# Designing a minibinder against a C40 family peptidase

The site on this C40 family peptidase from Cytophagaceae poses a problem of mixed chemistry: nonpolar side chains lie among charged and polar groups. A binder has to fit that surface while making up for the hydrogen bonds to water that it displaces.

Target sequence: MLESCQFTRRVGNLFSANYGVEAIYSSKEINNLIETAFLYQGVPYRNGGTDENGMDCSGLLYRVYADNNLLIPRPTSQQALFGASVDLADIREGDWLFFKTNNARTINHVGLVTKIKSADAIYFIHASTSKGVREDLLQSKYWIKAYVKSLRPYKNNSN

Starting minibinder, 65 residues: MTEKELLEEFNRVSYDAAVAAFENGDKAKALAIVREMIDKDSNDVRFSAEQRATLRRIRKEARKQ

Here is the predicted structure of the unmutated complex.
Amino acid sequence: MLESCQFTRRVGNLFSANYGVEAIYSSKEINNLIETAFLYQGVPYRNGGTDENGMDCSGLLYRVYADNNLLIPRPTSQQALFGASVDLADIREGDWLFFKTNNARTINHVGLVTKIKSADAIYFIHASTSKGVREDLLQSKYWIKAYVKSLRPYKNNSN
Amino acid sequence: MTEKELLEEFNRVSYDAAVAAFENGDKAKALAIVREMIDKDSNDVRFSAEQRATLRRIRKEARKQ
Repeated sequence: MLESCQFTRRVGNLFSANYGVEAIYSSKEINNLIETAFLYQGVPYRNGGTDENGMDCSGLLYRVYADNNLLIPRPTSQQALFGASVDLADIREGDWLFFKTNNARTINHVGLVTKIKSADAIYFIHASTSKGVREDLLQSKYWIKAYVKSLRPYKNNSN
Repeated sequence: MTEKELLEEFNRVSYDAAVAAFENGDKAKALAIVREMIDKDSNDVRFSAEQRATLRRIRKEARKQ
């Protein structure tokens, strides 16, 4: 039974790659992405932005990955399809969290998981519209209500 | 001195130390200082946009070997 769960998870990971990329990010790569994201902390929000002058939510992830020579989709809607589904019980640093904010009918926000202190203390960095790039707690009242799903992002080779 | 004020002083001193180490060619020291400054548990990063860009450049260049 435990072996069946682990096997199913492993098999699922092997067959989940949509872009022909089967590599999973290493712990070192995840740490580099998270460190990069923190050095953008405080950058103000700007729709369509991807630099120090302003970033939107998907723009932060795009910039962080690009700074590490990794390619991901730019718009939030495509980022929301760029990974294998992950239950919160299996969440890991480097996973992506997707949200519906401001009564949106579709996913309109994304963040990068930075730290997991417990099942009830999952932290993520994102470009907040009101406060710029910052870390927030998923289990806060606002964010847990807005939460939609988590993905483990695919790895694309950058050429 | 409050905990916040201590963090701000640490960040100020560490920023100057990271820049100095990098300018002296000690990439390992500069990288170590930048990594200590990264606080995954806090929203209280007190650097200007110019300082953040400098720290990112130092980290990027120091990692090239």

All structures and binding outcomes here are computational estimates, and none has been measured. Each variant makes one substitution in the binder and is compared with the best design so far.

## Helix 3 and the target's helices

Would the binder be expected to bind better or worse after changing arginine 59 to histidine?

Prediction: Far better. The starting design has no reliably modelled binding mode, whereas His59, in helix 3, hydrogen-bonds to target Glu35 and rests against it and target Leu39. The compact ring may fit here more easily than a long arginine. His59 is carried forward.

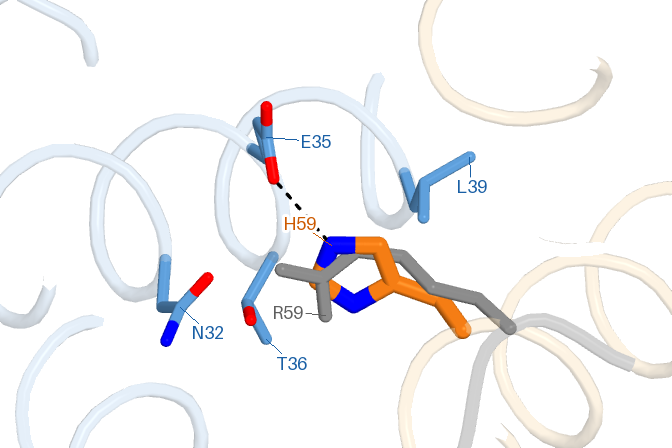
Arginine 59 to histidine near target Glu35 and Leu39, with the old side chain gray, the new one orange and target residues blue. The close-ups each come from a single predicted structure, whose polar contacts are dashed; the text counts only contacts that most of the models share.

Which label suits arginine 63 to tyrosine: beneficial, detrimental or neutral?

Prediction: Detrimental. Arg63, in helix 3, touches target Asn32 and hydrogen-bonds to target Asn68. Tyrosine lies against target Lys28 and Asn32, and binder His59 also reaches that asparagine, but the added packing apparently cannot replace the lost hydrogen bond. Arg63 stays.

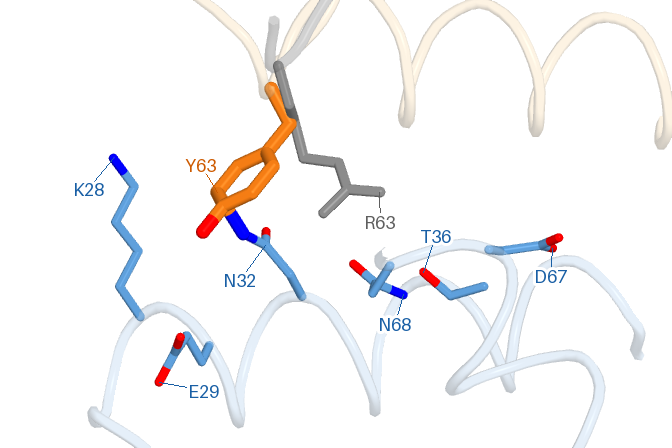
Arginine 63 to tyrosine, with target Lys28, Asn32 and Asn68.

Is the modelled effect of arginine 56 to tryptophan on affinity enhancing, neutral or detrimental?

Prediction: Strongly detrimental. Arg56, in helix 3, contacts target Leu39 and Tyr40 and hydrogen-bonds to the leucine's backbone. With tryptophan, no dependable complex emerges. The rigid ring probably cannot reproduce arginine's reach and bonding geometry, and Arg56 remains.

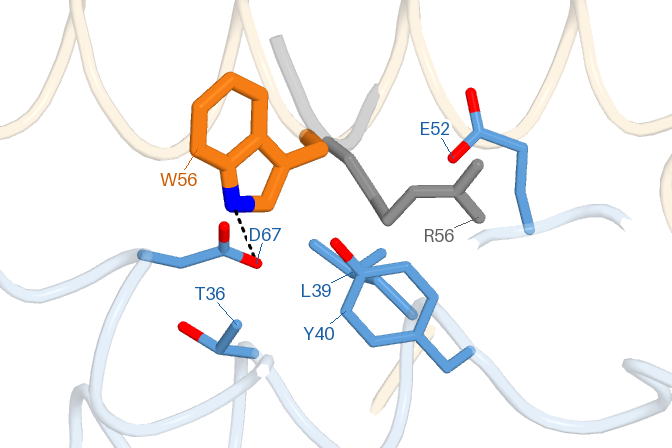
Arginine 56 to tryptophan, with target Leu39, Tyr40 and Glu52.

## Helix 2 and the adjoining loop

Does predicted binding get better or worse with isoleucine 38 to valine?

Prediction: Worse, apparently. From helix 2, both side chains meet target Glu35, Phe38 and Leu39, so the contacts alone do not explain the difference. Valine is one carbon smaller and may fill this largely nonpolar patch less completely. Ile38 is retained.

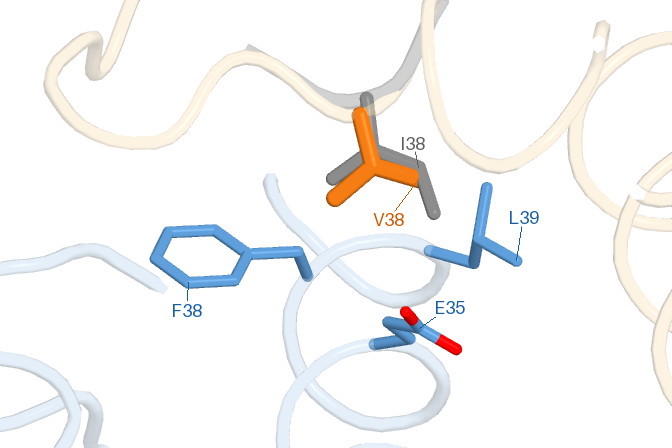
Isoleucine 38 to valine, with target Glu35, Phe38 and Leu39.

Is lysine 40 to aspartate beneficial, detrimental or neutral?

Prediction: Highly detrimental. Lys40, in helix 2, leans on target Phe38, and its backbone hydrogen-bonds to target Lys115. Aspartate makes no lasting contact, and binder Asn43 loses its hold on target Gln41, Arg134 and Glu135. The shorter, oppositely charged side chain may unsettle the neighboring loop. Lys40 stays.

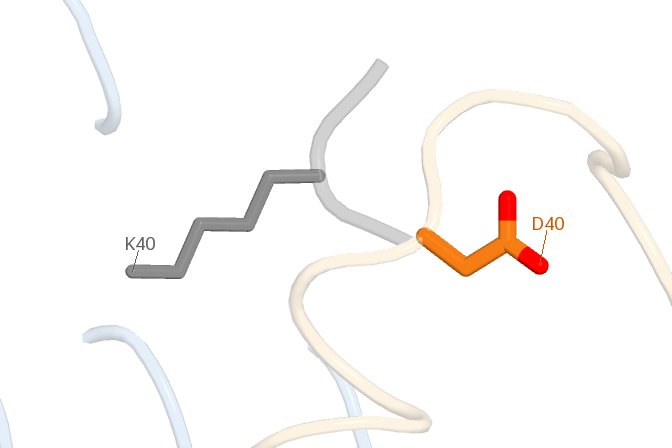
Lysine 40 to aspartate, with the old binder laid onto the new pose and no target residue near enough to draw.

How would you classify the computed effect of aspartate 41 to asparagine on affinity?

Prediction: Enhancing. This loop position trades a salt bridge with target Lys115 for packing against target Phe38 and a hydrogen bond to target Gln41. Binder Arg52 also gains contact with target Tyr40, Val43 and Glu52. A neutral amide, able to donate as well as accept hydrogen bonds, may let the binder settle more favorably. Asn41 is carried forward.

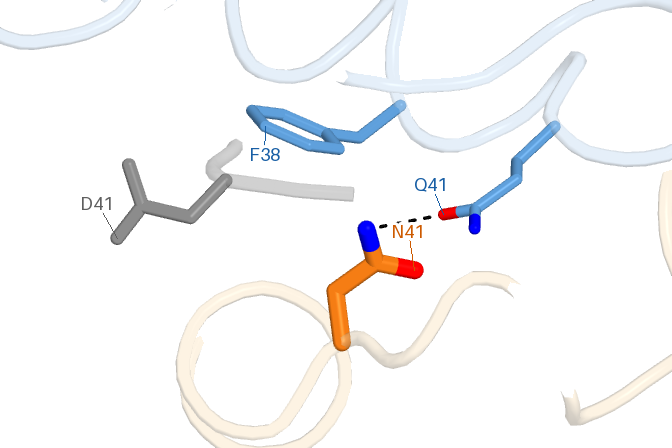
Aspartate 41 to asparagine near target Phe38 and Gln41, with the old binder laid onto the new pose.

## Helix 3 around target Leu39 and Tyr40

Should we expect better or worse binding from leucine 55 to tyrosine?

Prediction: Far worse. Leu55, in helix 3, makes a nonpolar contact with target Leu39, which tyrosine only grazes. Binder Lys60 gains contact with target Asp67, but binder Arg52 stops packing against target Glu52. The larger ring seems a poor match for the space, and Leu55 remains.

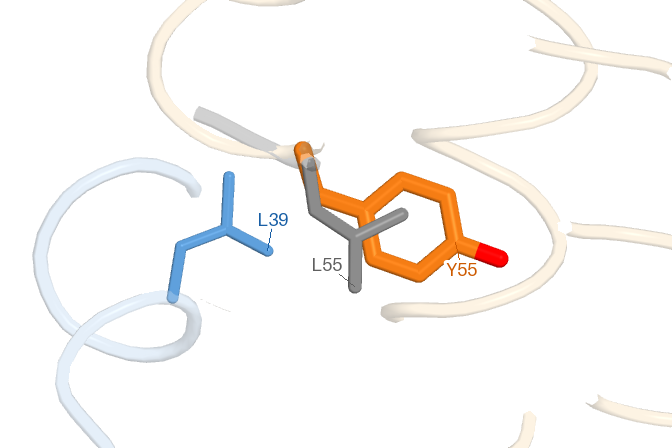
Leucine 55 to tyrosine, with target Leu39.

Which describes arginine 52 to glycine: beneficial, detrimental or neutral?

Prediction: Detrimental. Arg52, in helix 3, lies along target Tyr40 and Val43 and forms a salt bridge with target Glu52. Glycine merely brushes target Leu39, while binder Arg56 loses its hydrogen bond to target Tyr40 and its packing against target Glu52. The binder's arginines probably support one another. Arg52 is kept.

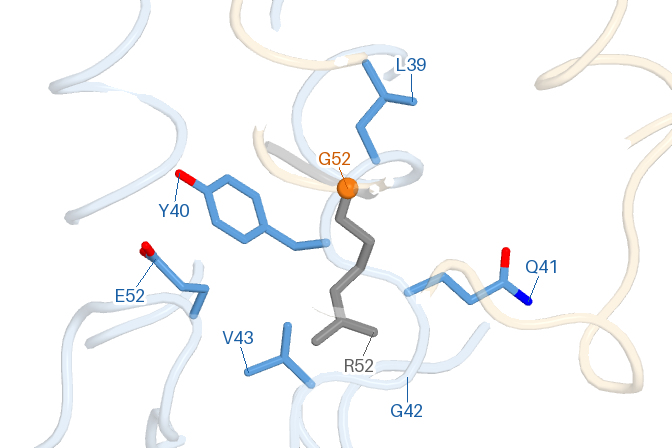
Arginine 52 to glycine, with target Tyr40, Val43 and Glu52.

## The loop beside target Gln41

Is asparagine 43 to glutamine enhancing, neutral or detrimental for predicted affinity?

Prediction: Neutral. Asn43, in the loop, hydrogen-bonds to target Gln41 and the backbone of target Glu135, and touches target Arg134. The longer glutamine only skims target Gln41 and Glu135. The contacts do not explain why this loss is tolerated. The best design so far keeps Asn43.

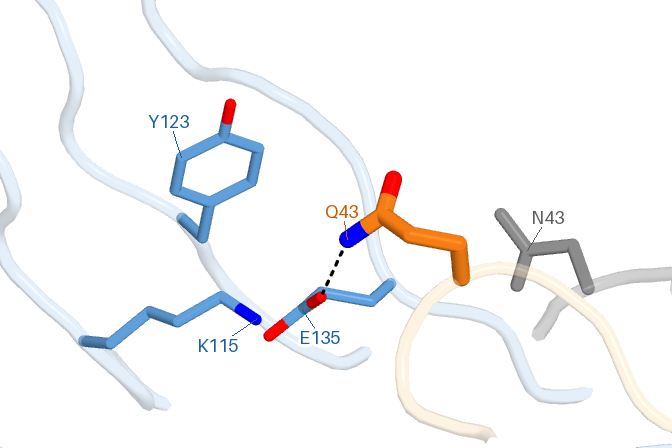
Asparagine 43 to glutamine near target Lys115, Tyr123 and Glu135, with the old binder laid onto the new pose.

Would modelled binding be better or worse after serine 42 to threonine?

Prediction: Neither, it should be similar. Both residues hydrogen-bond to target Gln41 through their own backbone, so the extra methyl group at this loop position likely matters little. Ser42 stays.

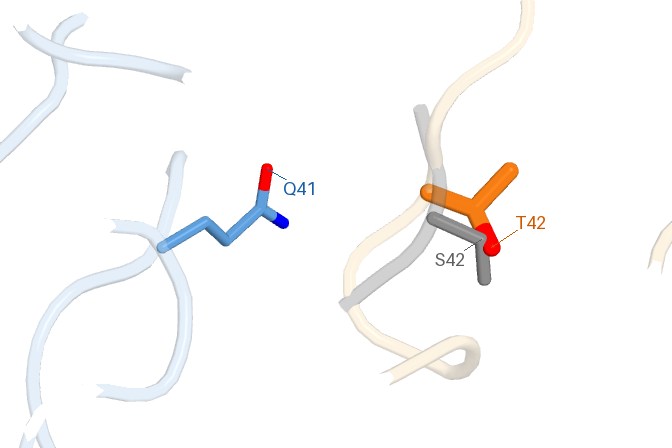
Serine 42 to threonine, with target Gln41.

## Polar contacts across the interface

Would you label arginine 35 to tyrosine beneficial, detrimental or neutral?

Prediction: Detrimental. Arg35, in helix 2, lies against target Glu35 and forms a salt bridge with it. Tyrosine preserves the packing but has no positive charge to offer the carboxylate, which plausibly accounts for the decline. Arg35 remains.

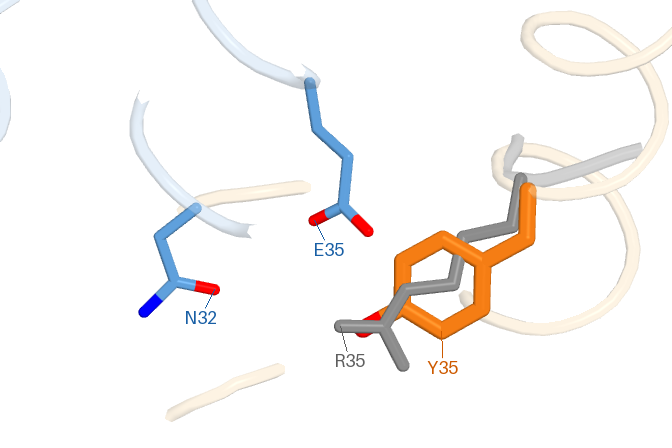
Arginine 35 to tyrosine, with target Asn32 and Glu35.

How should the expected effect of arginine 56 to phenylalanine on affinity be classified?

Prediction: Strongly detrimental. In the best design so far, Arg56 hydrogen-bonds to target Tyr40 and the backbone of target Leu39, and pairs with the charge of target Glu52. Phenylalanine offers only packing, against target Thr36, Leu39 and Asp67. Binder Arg52 also loses its salt bridge to target Glu52, although binder Ser42 gains contact with target Phe38. As with tryptophan, a ring seems unable to sustain the polar bonding. Arg56 stays.

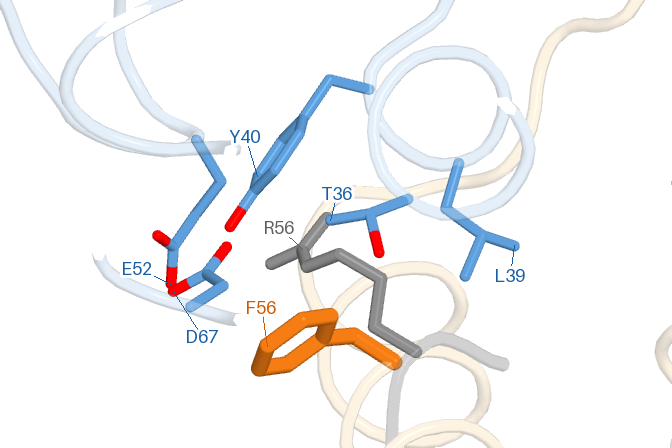
Arginine 56 to phenylalanine, with target Thr36, Leu39, Tyr40, Glu52 and Asp67.

Is binding predicted to be better or worse with serine 42 to glycine?

Prediction: Neither, it should be about the same. The backbone hydrogen bond to target Gln41 survives removal of the side chain. Together with the threonine variant, this suggests that the main chain does the work here. Ser42 is retained.

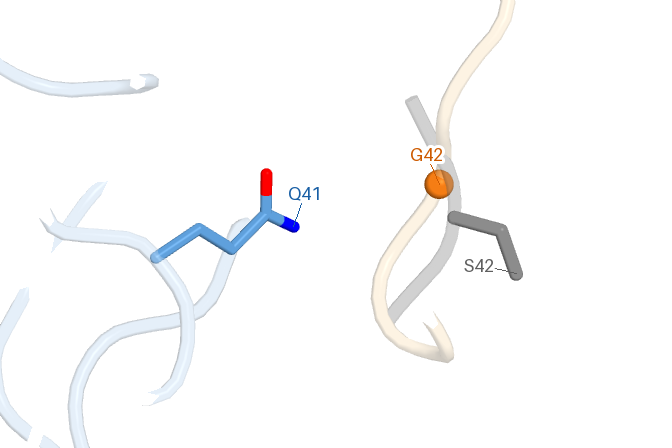
Serine 42 to glycine, with target Gln41.

Does arginine 35 to serine count as beneficial, detrimental or neutral?

Prediction: Highly detrimental. Serine hydrogen-bonds to target Glu35 but gives up both the salt bridge and the packing. Binder Arg52 also loses its packing against target Tyr40, Val43 and Glu52. Losing reach as well as charge may be why serine costs more than tyrosine. Arg35 is kept.

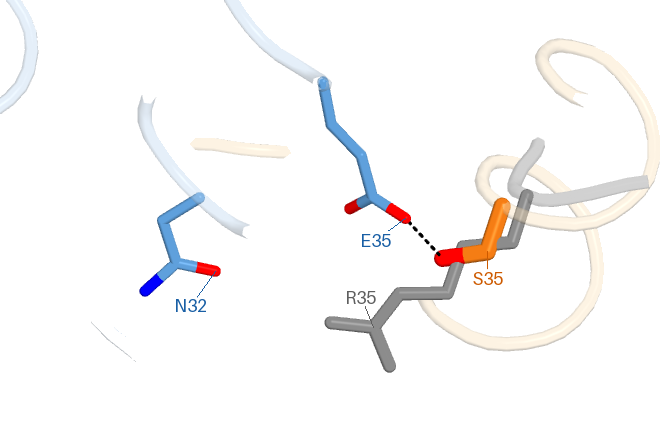
Arginine 35 to serine, with target Asn32 and Glu35.

## The loop beside target Gly42

For computed affinity, is arginine 46 to threonine enhancing, neutral or detrimental?

Prediction: Enhancing. Arg46, in the binder's loop, contacts target Gly42, while threonine nestles against target Gln41 as well. A short side chain that branches near the backbone may sit more closely on this target loop. Thr46 is carried forward.

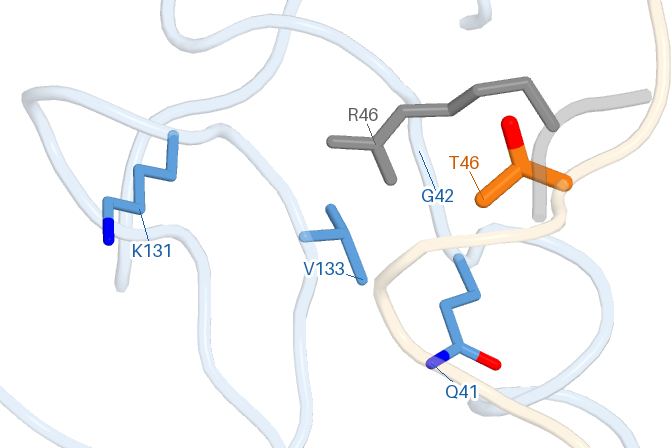
Arginine 46 to threonine, with target Gln41, Gly42, Lys131 and Val133.

Would you expect the binder to bind better or worse after threonine 46 to leucine?

Prediction: Worse, it seems. Leucine gives up threonine's contacts with target Gln41 and Gly42 and finds no stable replacement. Binder Asn41 slips off target Phe38, and binder Asn43 loses its bond to target Gln41 and its contact with target Arg134. Like arginine, leucine may be too large to seat the loop as well. Thr46 stays.

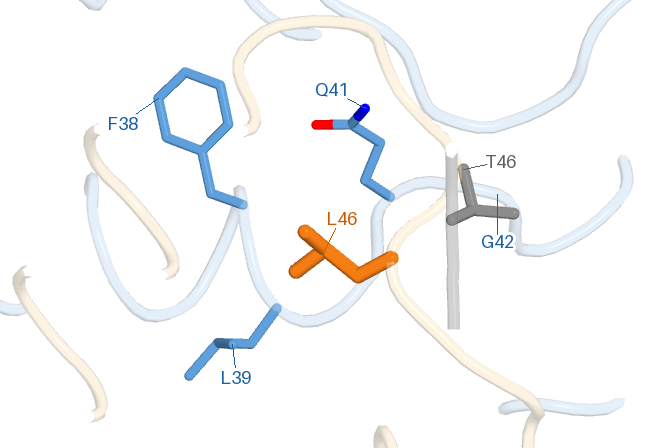
Threonine 46 to leucine, with target Phe38, Leu39, Gln41 and Gly42.

## The surface from target Glu35 to Gln41

Which label fits leucine 55 to proline: beneficial, detrimental or neutral?

Prediction: Highly detrimental. Leucine rests on target Leu39, whereas the proline variant has no convincing placement on the target. Proline lacks the backbone amide hydrogen that a helix uses, so it probably distorts helix 3 besides removing leucine's fit. Leu55 remains.

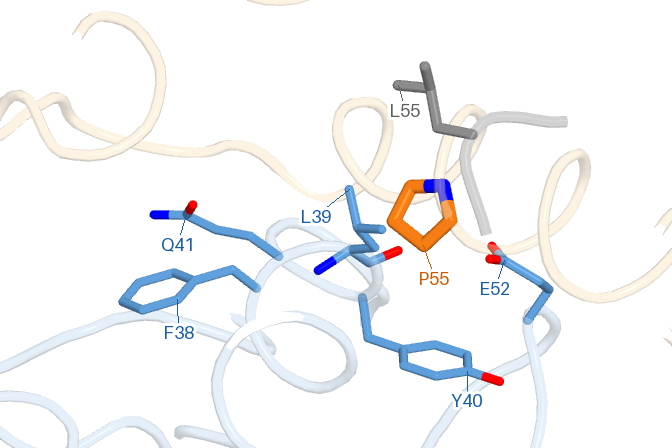
Leucine 55 to proline near target Phe38, Leu39 and Tyr40, with the variant laid onto the earlier design's pose.

Is the predicted effect of asparagine 43 to glycine on affinity enhancing, neutral or detrimental?

Prediction: Detrimental. Glycine scarcely reaches target Gln41 and loses asparagine's links to target Arg134 and Glu135. Binder Asn41 and Val45 make new contacts with target Gln41, but Asn41 leaves target Phe38 and binder Thr46 leaves target Gln41 and Gly42. Since glutamine sheds the direct bonds without penalty, added loop flexibility is the likelier cause. Asn43 is kept.

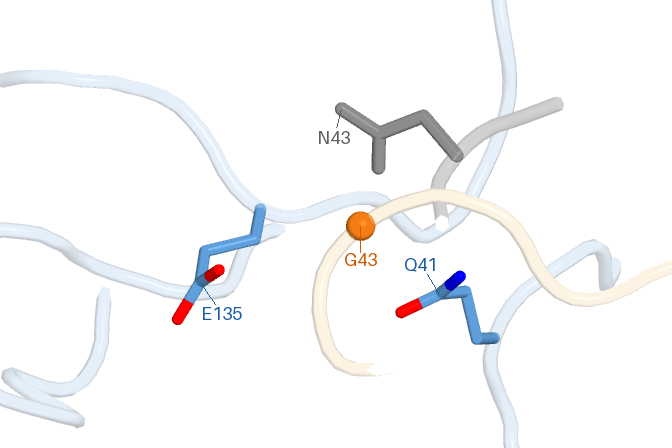
Asparagine 43 to glycine near target Gln41 and Glu135, with the old binder laid onto the new pose.

Does isoleucine 38 to alanine make modelled binding better or worse?

Prediction: Far worse. Alanine still touches target Glu35 but falls short of target Phe38 and Leu39. Packing also lapses between binder Thr46 and target Gln41 and Gly42, and between binder Arg52 and target Glu52. Alongside the milder loss with valine, this suggests that nonpolar bulk here helps position the whole binder. Ile38 stays.

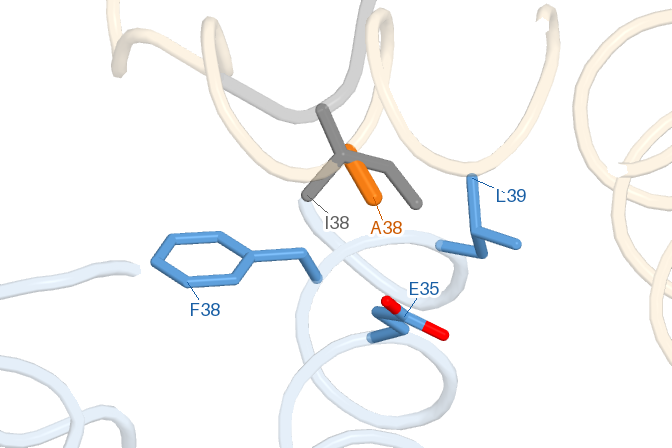
Isoleucine 38 to alanine, with target Glu35, Phe38 and Leu39.

## The whole interface

The best design overall combines arginine 59 to histidine, aspartate 41 to asparagine and arginine 46 to threonine. It is predicted to bind far better than the start, with a confidently modelled interface.

Its sequence: MTEKELLEEFNRVSYDAAVAAFENGDKAKALAIVREMIDKNSNDVTFSAEQRATLRRIHKEARKQ

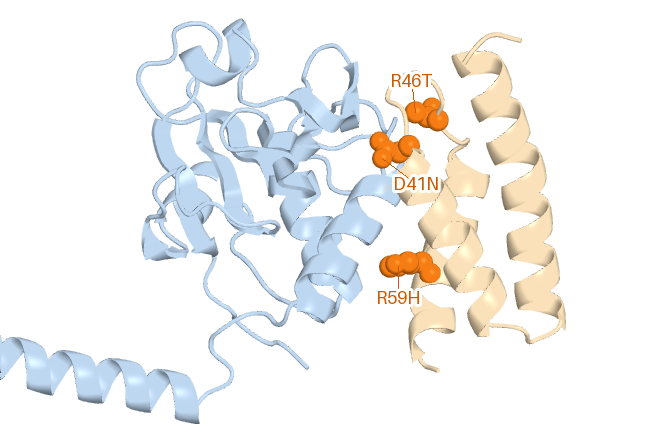
The whole complex, with the target pale blue, the binder pale orange and side chains that differ from the start as orange spheres.

The predictions favor a well-fitted aliphatic center. Binder Ile38 covers target Phe38 and Leu39, and binder Leu55 meets the same leucine. Beside them, a compact histidine at binder position 59 combines packing with a hydrogen bond to target Glu35.

Around that center, they favor long, positively charged hydrogen-bond donors: binder Arg35 facing target Glu35, binder Arg52 and Arg56 facing target Tyr40 and Glu52, and binder Arg63 reaching target Asn68. In the binder's loop, they favor modest, uncharged polar residues, with asparagine at 41, an amide at 43 and threonine at 46. Position 42 bonds through its backbone and accepts serine, threonine or glycine.

The same predictions argue against shrinking binder Ile38, putting tyrosine or proline at 55, or trading the arginines at 35, 52, 56 and 63 for the aromatic or small residues tried there. They also disfavor aspartate at 40, glycine at 43 and leucine at 46, each of which costs the binder contacts beyond the substituted position.